A nanobody against the DUF1934 domain-containing protein of Ignavigranum ruoffiae

The site on this protein posed a problem of mixed chemistry. Its strands displayed aromatic and aliphatic side chains, while neighboring loops carried polar amides. A binder had to cover the oily surface without depriving the polar groups of hydrogen-bonding partners.

Target sequence: MKHLIRPIEVEQKINYQAEGQDSFKYQRTAQHYQLRTYDKLVFEDYNHQPIQIKWWTEGEDQLEWVEIQQQAGKLCFNLAQKLTNPYQTPQGVWLLESSTHKLDLSQGIEIHYSLNLGQQSIGIYEFQLIFKD

Starting nanobody: QVQLVESGGGSAQPGGSLRLSCAVSGSRFIEINMGWFRQAPGKQRELVARIETYNGSINYADSVKGRFTISRDNGWNTVYLQSNSLKPEDSAVYYCNVLALYPRDIRFYDYWGQGTQVTVSS

Predicted starting complex, target first:
């Protein structure tokens, strides 16, 4: 296991479709753990809440896989399939579906995806994280 | 931020009707569940009616089935409870409730109105 402290820059773009769009960009110091089968990055999100990203560049069936864990739940990303992501809420567990349109781990972490709850569109997202060292 | 404004409460005779309304306002959120709860003195707050807006499912408490109807307008900003064949047992403070999702940070919040009194004379 290798542990690094790295400066990062994060940009998130969000298209709410008819409800408009939003974009935010921030810099953090992240803890980067390089483990045998995956990497883990620990930092604070835009609201200074804990956030963790895990990624596998050669997972099962040699598919790239990413997980982003925040307070309420975890989003999973894979180009091969739509994924179901359980979220805890005051009224029970809700299943968010993630559909990944772009996944690029060669120059940091870049993910383009859509989120849905059943037939209800939540939004279209572009996430980018770059290492600044 | 989400704000809920209830109206339509008041007094009724047994067998009468009232229509409760809850106007929902705010930006950049999605209503996941919308509904009505009620609380009579000395009792626990109980579900009356709920719409799961993302799939269209509607649930009623057994005590109100066939008498109460929940609905929402096409603008998705007001939920109604048409309360028919009222009984003294329906007397309570009725609360509007919304489970909201904020797409920006994928957070769910539970919002409650201030309550509107329904009183059915005995």
């Amino acid at each position: 296991m290798k542990h690094l402290i790295r400066p990062i820059e994060v940009e998130q773009k969000i298209n709410y479709q008819a409800e408009g769009q939003d974009s935010f960009k921030y810099q953090r110091t992240a803890q980067h753990y390089q483990l045998r089968t995956y990497d883990k990055l620990v930092f604070e999100d835009y609201n200074h809440q804990p956030i963790q990203i895990k990624w596998w560049t050669e997972g099962e069936d040699q598919l790239e896989w990413v997980e982003i864990q925040q307070q309420a739940g975890k989003l999973c990303f894979n180009l091969a399939q739509k994924l179901t992501n359980p979220y805890q809420t005051p009224q029970g567990v809700w299943l968010l579906e993630s559909s990944t349109h772009k996944l690029d781990l060669s120059q940091g972490i870049e993910i383009h995806y859509s989120l849905n709850l059943g037939q209800q569109s939540i939004g279209i997202y572009e996430f980018q994280l770059i290492f600044k060292d | 931020q989400v704000q809920l404004v209830e109206s339509g409460g008041g007094s009724a005779q047994p067998g009468g009707s009232l229509r409760l309304s809850c106007a929902v306002s705010g930006s950049r959120f999605i209503e996941i569940n919308m509904g009505w709860f009620r609380q009579a003195p000395g009792k626990q707050r109980e579900l009356v009616a709920r719409i799961e807006t993302y799939n269209g499912s509607i649930n009623y408490a057994d005590s109100v089935k066939g008498r109460f109807t929940i609905s929402r307008d096409n603008g998705w900003n007001t939920v109604y409870l048409q309360s028919n064949s009222l009984k003294p047992e329906d007397s309570a403070v009725y609360y509007c409730n919304v489970l909201a999702l904020y797409p920006r940070d994928i957070r769910f919040y539970d919002y409650w109105g201030q309550g509107t009194q329904v009183t059915v004379s005995s």

Residues are numbered sequentially along each chain, not by an antibody convention. All structures were predicted, and every effect came from comparing modelled interfaces rather than from measurement. Substitutions were made in the nanobody, each time on the best design so far, called the parent.

The first design changed Asn33 to Thr in CDR1 and Ile106 to Val in CDR3, and predicted affinity increased. Thr33 kept the hydrogen bond to target Gln91 and the contact with Trp94. Val106 still lay against target Tyr87 and Leu115, while nanobody Phe108 newly reached target Leu96. Slightly smaller side chains may have allowed a closer fit. Both substitutions were carried forward.

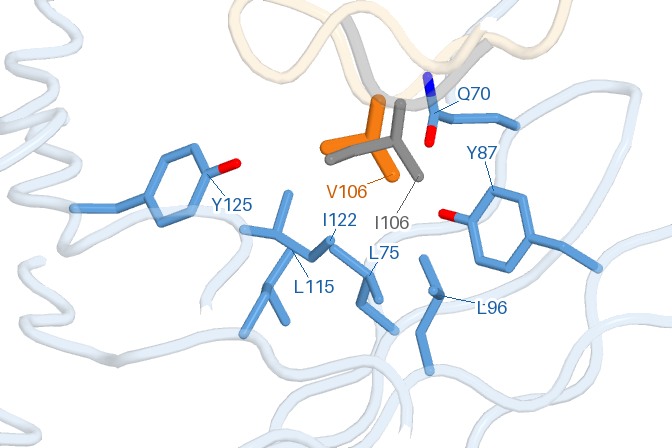
Ile106 to Val near target Tyr87 and Leu115, with the old side chain gray, the new one orange and target residues blue. Here and below, any dashes link polar atoms that lie close in one sampled model; the text counts only contacts that most of the models share.

Changing Leu99 to Tyr and Asp110 to Gln, both in CDR3, had a negative predicted effect. Tyr99 retained leucine's contacts with target Thr89, Gln91 and Trp94. Gln110 still hydrogen-bonded to Gln91 but left Pro90, and nanobody Asn97 lost its bond to Gln91. The larger ring or the missing charge may have unsettled the grip on this target loop.

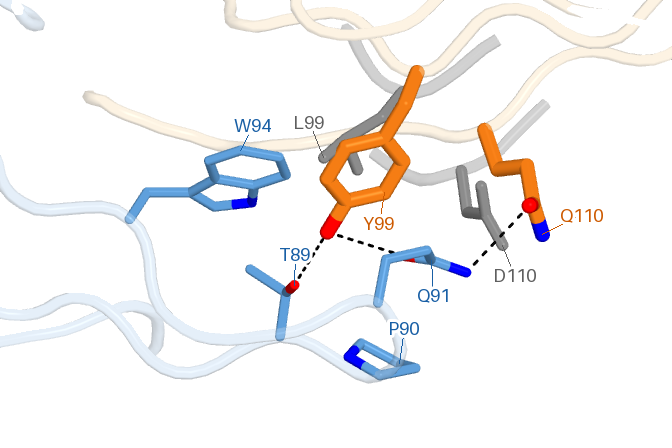
Leu99 to Tyr and Asp110 to Gln beside target Thr89, Pro90, Gln91 and Trp94.

Leu99 to Asn with Asp110 to Arg was predicted to diminish binding sharply. Asn99 lost target Thr89, and Arg110 gave up Pro90 and touched Gln91 without a hydrogen bond. Nanobody Thr33 also lost its bond to Gln91. Unlike aspartate, an arginine side chain cannot accept a hydrogen bond from an amide, which may have contributed.

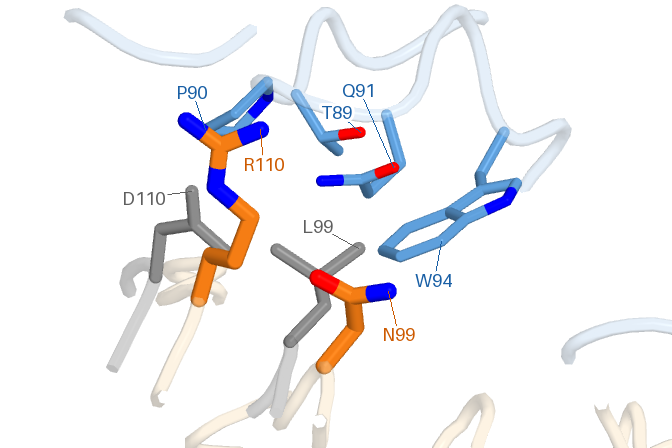
Leu99 to Asn and Asp110 to Arg beside target Thr89, Pro90, Gln91 and Trp94.

Predicted affinity decreased with Tyr54 to Met in CDR2, combined with Leu101 to Met and Pro103 to Leu in CDR3. Met54 preserved contacts with target Trp94, Leu117 and Gln120, and Met101 added Leu96. However, Leu103 and nanobody Ile30 both lost target Ile122. Poorer coverage of that hydrophobic residue was a possible cause.

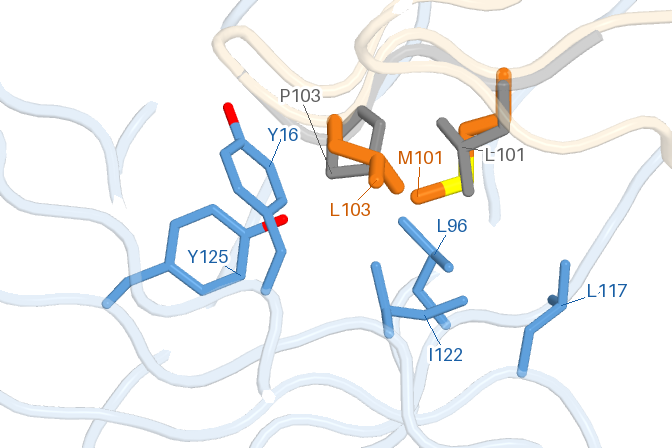
Pro103 to Leu and Leu101 to Met near target Tyr16, Leu96, Ile122 and Tyr125.

For Leu101 to Arg and Asp105 to Glu in CDR3, the predicted effect was strongly negative. In the parent, Leu101 rested on target Ile122, while Asp105 hydrogen-bonded to Asn47 and, through its backbone, to Gln70. The new complex could not be modelled reliably, so its contacts were unknown. Placing a charge against Ile122 could have been costly.

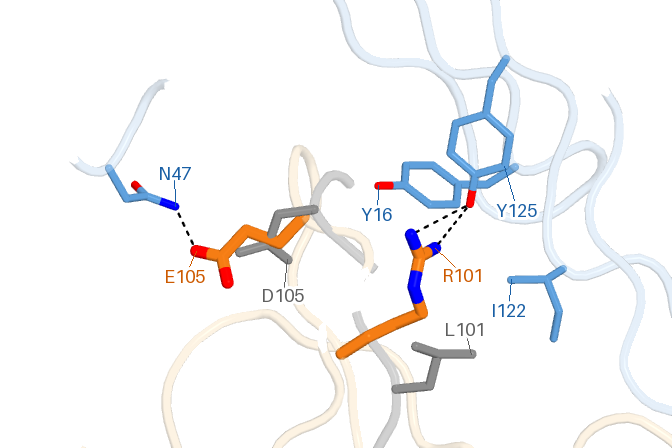
Leu101 to Arg and Asp105 to Glu with target Asn47 and Ile122.

A design combining Ile32 to Arg in CDR1, Tyr54 to Phe and Pro103 to Ala showed a large decrease in predicted affinity. Arg32 stayed against target Trp94 and Leu117, but brought a charge to that nonpolar patch. Phe54 retained only Gln120, and the small Ala103 no longer reached Ile122. Any of these could have contributed.

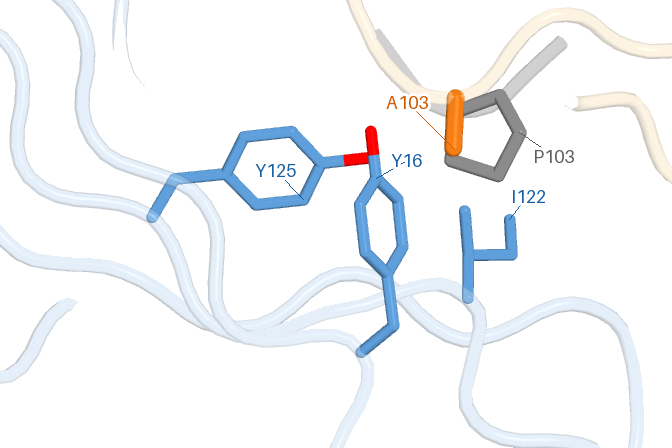
Pro103 to Ala beside target Tyr16, Ile122 and Tyr125.

Arg28 to Gln in CDR1 and Arg104 to Lys in CDR3 left predicted affinity essentially unchanged. Gln28 gave up target Tyr16 and a hydrogen bond to the Glu19 backbone, suggesting that neither was essential. Lys104, also long and positively charged, reproduced arginine's contacts with target Ile14 and Phe24 and its salt bridge to Asp22. The parent was retained.

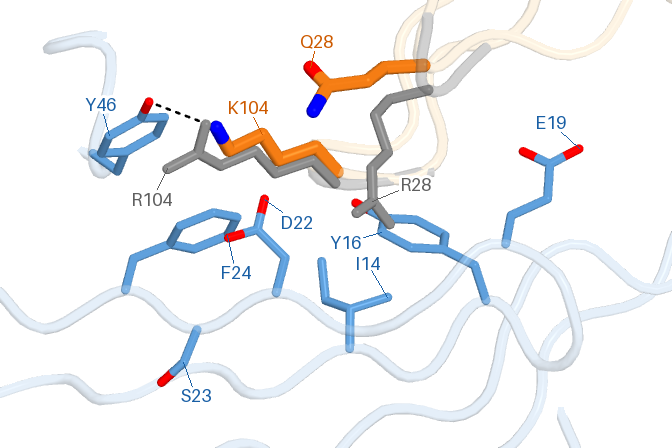
Arg104 to Lys and Arg28 to Gln near target Ile14, Tyr16, Glu19, Asp22 and Phe24.

Together, Tyr54 to Ser, Leu101 to Ile and Asp110 to Glu were predicted to boost binding. Ser54 left target Trp94 and only grazed Leu117, Gln119 and Gln120, so the ring was apparently dispensable. Ile101 kept target Ile122 and added Leu96, while Glu110 preserved the Pro90 contact and the Gln91 hydrogen bond. Met101 had also reached Leu96, so that contact alone did not ensure a gain. This design became the parent.

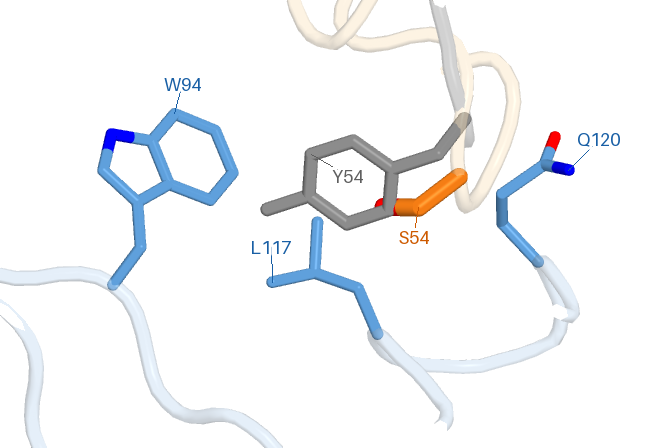
Tyr54 to Ser near target Trp94, Leu117 and Gln120.

The predicted effect of Thr53 to Val in CDR2 and Tyr109 to Ser in CDR3 was neutral. Neither original residue made a persistent contact, and afterward only Val53 brushed target Gln120. These peripheral positions seemed tolerant, and the parent stayed.

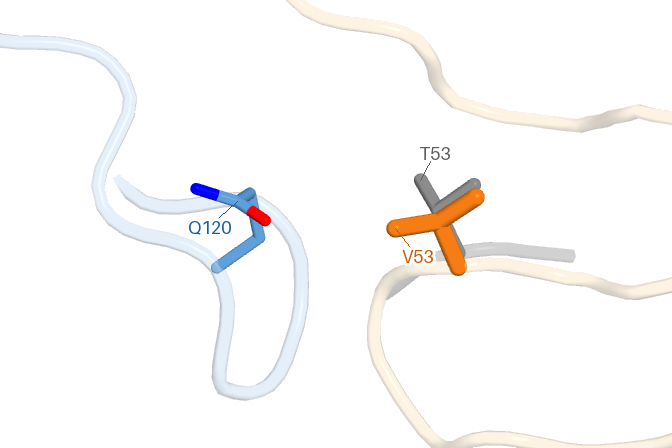
Thr53 to Val near target Gln120.

With Leu99 to His and Val106 to Leu, predicted affinity decreased. His99 kept target Gln91 but lost Thr89 and Trp94, and Leu106 exchanged Tyr87 for Leu75 while keeping Leu115. Nanobody Thr33 and Asn97 both lost their hydrogen bonds to Gln91. As in the earlier designs that replaced Leu99, the polar network around Gln91 frayed, suggesting that leucine helped position it.

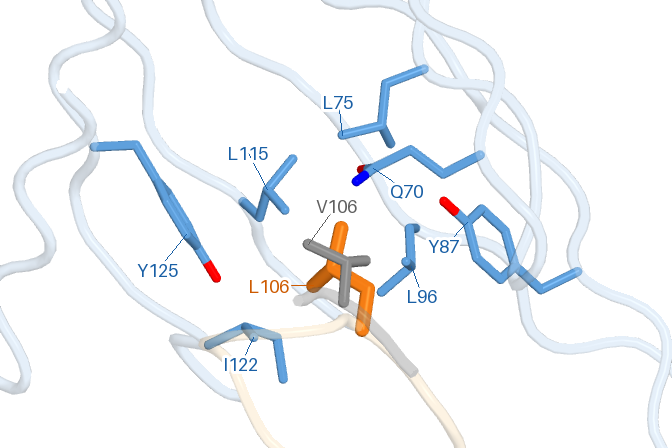
Val106 to Leu among target Leu75, Tyr87 and Leu115.

Arg28 to Ser, Thr33 to Ile and Pro103 to Leu had a negative predicted effect. Ser28 lost the bond to target Glu19 and scarcely met Tyr16. Leu103 this time kept proline's contacts, including Ile122. Ile33 still touched target Gln91 and Trp94 but had no hydroxyl to bond with Gln91, a plausible source of the loss.

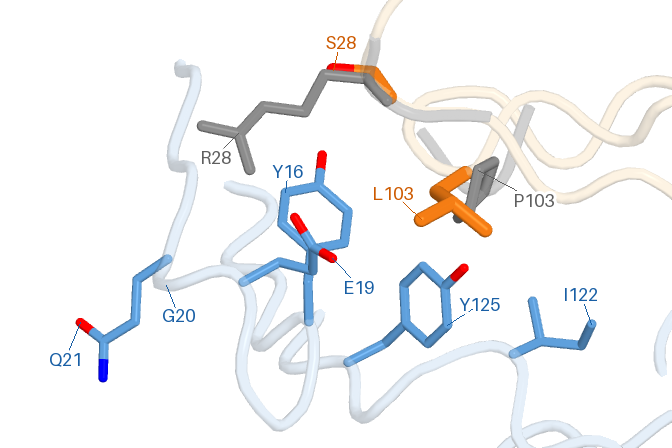
Pro103 to Leu and Arg28 to Ser near target Tyr16, Glu19, Ile122 and Tyr125.

Phe29 to Asp and Ile30 to Thr in CDR1, along with Ile101 to Met, were predicted to diminish binding. Position 29 had no lasting contact either way, and Met101 kept target Leu96 and Ile122. The smaller, more polar Thr30 only skimmed Gln120 and Ile122, where isoleucine had fitted closely, and nanobody Val106 lost target Leu115. Reduced hydrophobic contact may have been responsible.

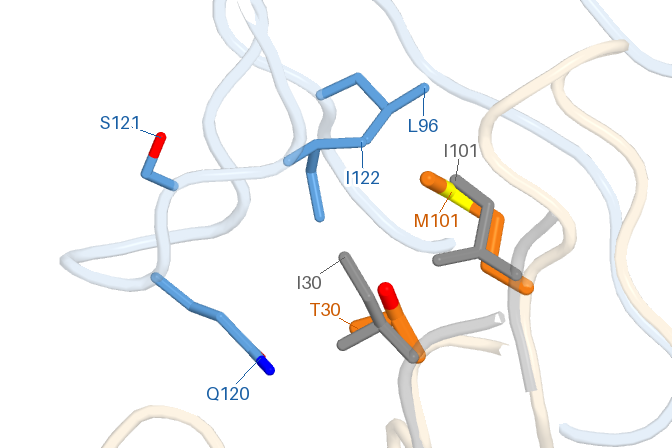
Ile101 to Met and Ile30 to Thr near target Leu96, Gln120 and Ile122.

Predicted affinity held steady with Arg50 to Thr and Ser54 to Gly in CDR2, plus Pro103 to Ile. Arg50 and Ser54 had made only glancing contacts, and Thr50 and Gly54 made fewer still. Ile103 kept target Tyr16 and the backbone hydrogen bond to Tyr125, and leaned on Tyr125 in place of Ile122. Leaving Ile122 was thus not always costly, perhaps because the new contact compensated. The parent was kept.

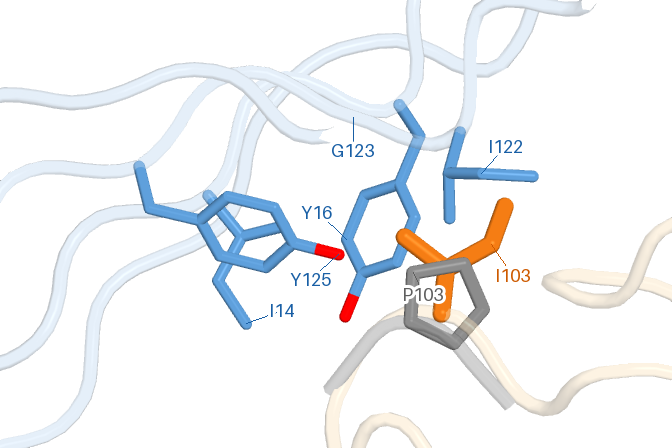
Pro103 to Ile beside target Tyr16, Ile122 and Tyr125.

Asn97 to Ile, Arg104 to Trp and Glu110 to Leu, all in CDR3, greatly decreased predicted affinity. Trp104 maintained contact with target Ile14 and Phe24, and Leu110 with Pro90. But neither Ile97 nor Leu110 could form the former side-chain hydrogen bonds to target Gln91, and nanobody Thr33 lost its bond too. Stripping this amide of its partners was the likeliest explanation.

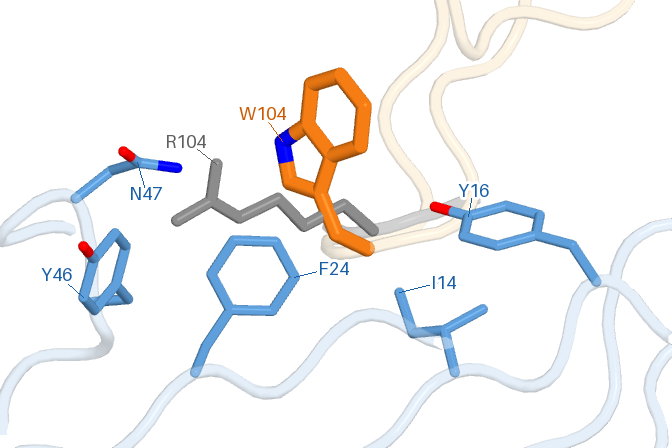
Arg104 to Trp near target Ile14 and Phe24.

The predicted effect of Ile32 to Trp with Ser54 to Phe was strongly negative. Trp32 still met target Trp94 and Leu117, and Phe54 settled against Gln120. Elsewhere, nanobody Phe108 shifted from target Trp94 to Leu117, Ile101 lost Leu96, and Ile30 lost Gln120. The added bulk probably displaced neighbors that already fitted well.

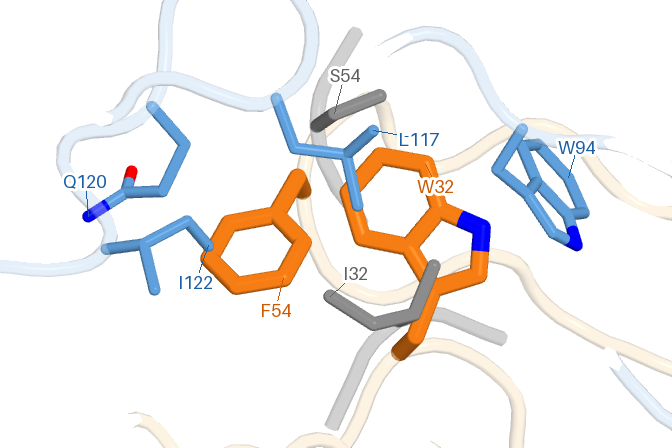
Ile32 to Trp and Ser54 to Phe near target Trp94, Leu117, Gln120 and Ile122.

The best design overall carried Asn33 to Thr, Tyr54 to Ser, Leu101 to Ile, Ile106 to Val and Asp110 to Glu. Its interface was modelled with confidence, and its predicted affinity exceeded that of the starting nanobody.

Best design: QVQLVESGGGSAQPGGSLRLSCAVSGSRFIEITMGWFRQAPGKQRELVARIETSNGSINYADSVKGRFTISRDNGWNTVYLQSNSLKPEDSAVYYCNVLAIYPRDVRFYEYWGQGTQVTVSS

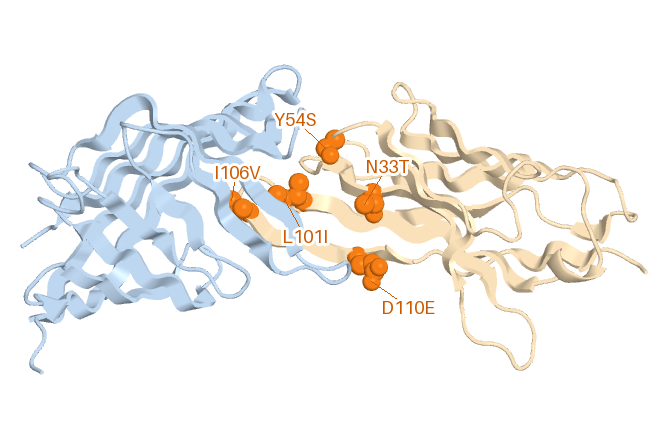
The whole complex, with the target pale blue, the nanobody pale orange and side chains differing from the start as orange spheres.

Because substitutions always came in groups, preferences at single positions remained inferences. The predictions favored surrounding target Gln91 with hydrogen-bonding side chains: Thr33, Asn97 and an acidic residue at 110, with Leu99 alongside. On the hydrophobic surface they favored aliphatic residues of moderate size, namely Ile32 against target Trp94 and Leu117, Ile30 and Ile101 against Ile122, and Val106 against Tyr87 and Leu115. Nanobody Phe108, never varied, spanned target Tyr87, Thr89, Trp94 and Leu96.

The models also accepted Pro or Ile at nanobody position 103, Arg or Lys at 104 and a small residue at 54, with latitude at 50, 53 and 109. They disfavored designs that replaced the partners of target Gln91 with nonpolar residues, put polar or aromatic side chains at 99, introduced a positive charge at 32, 101 or 110, or crowded positions 32 and 54 with large rings.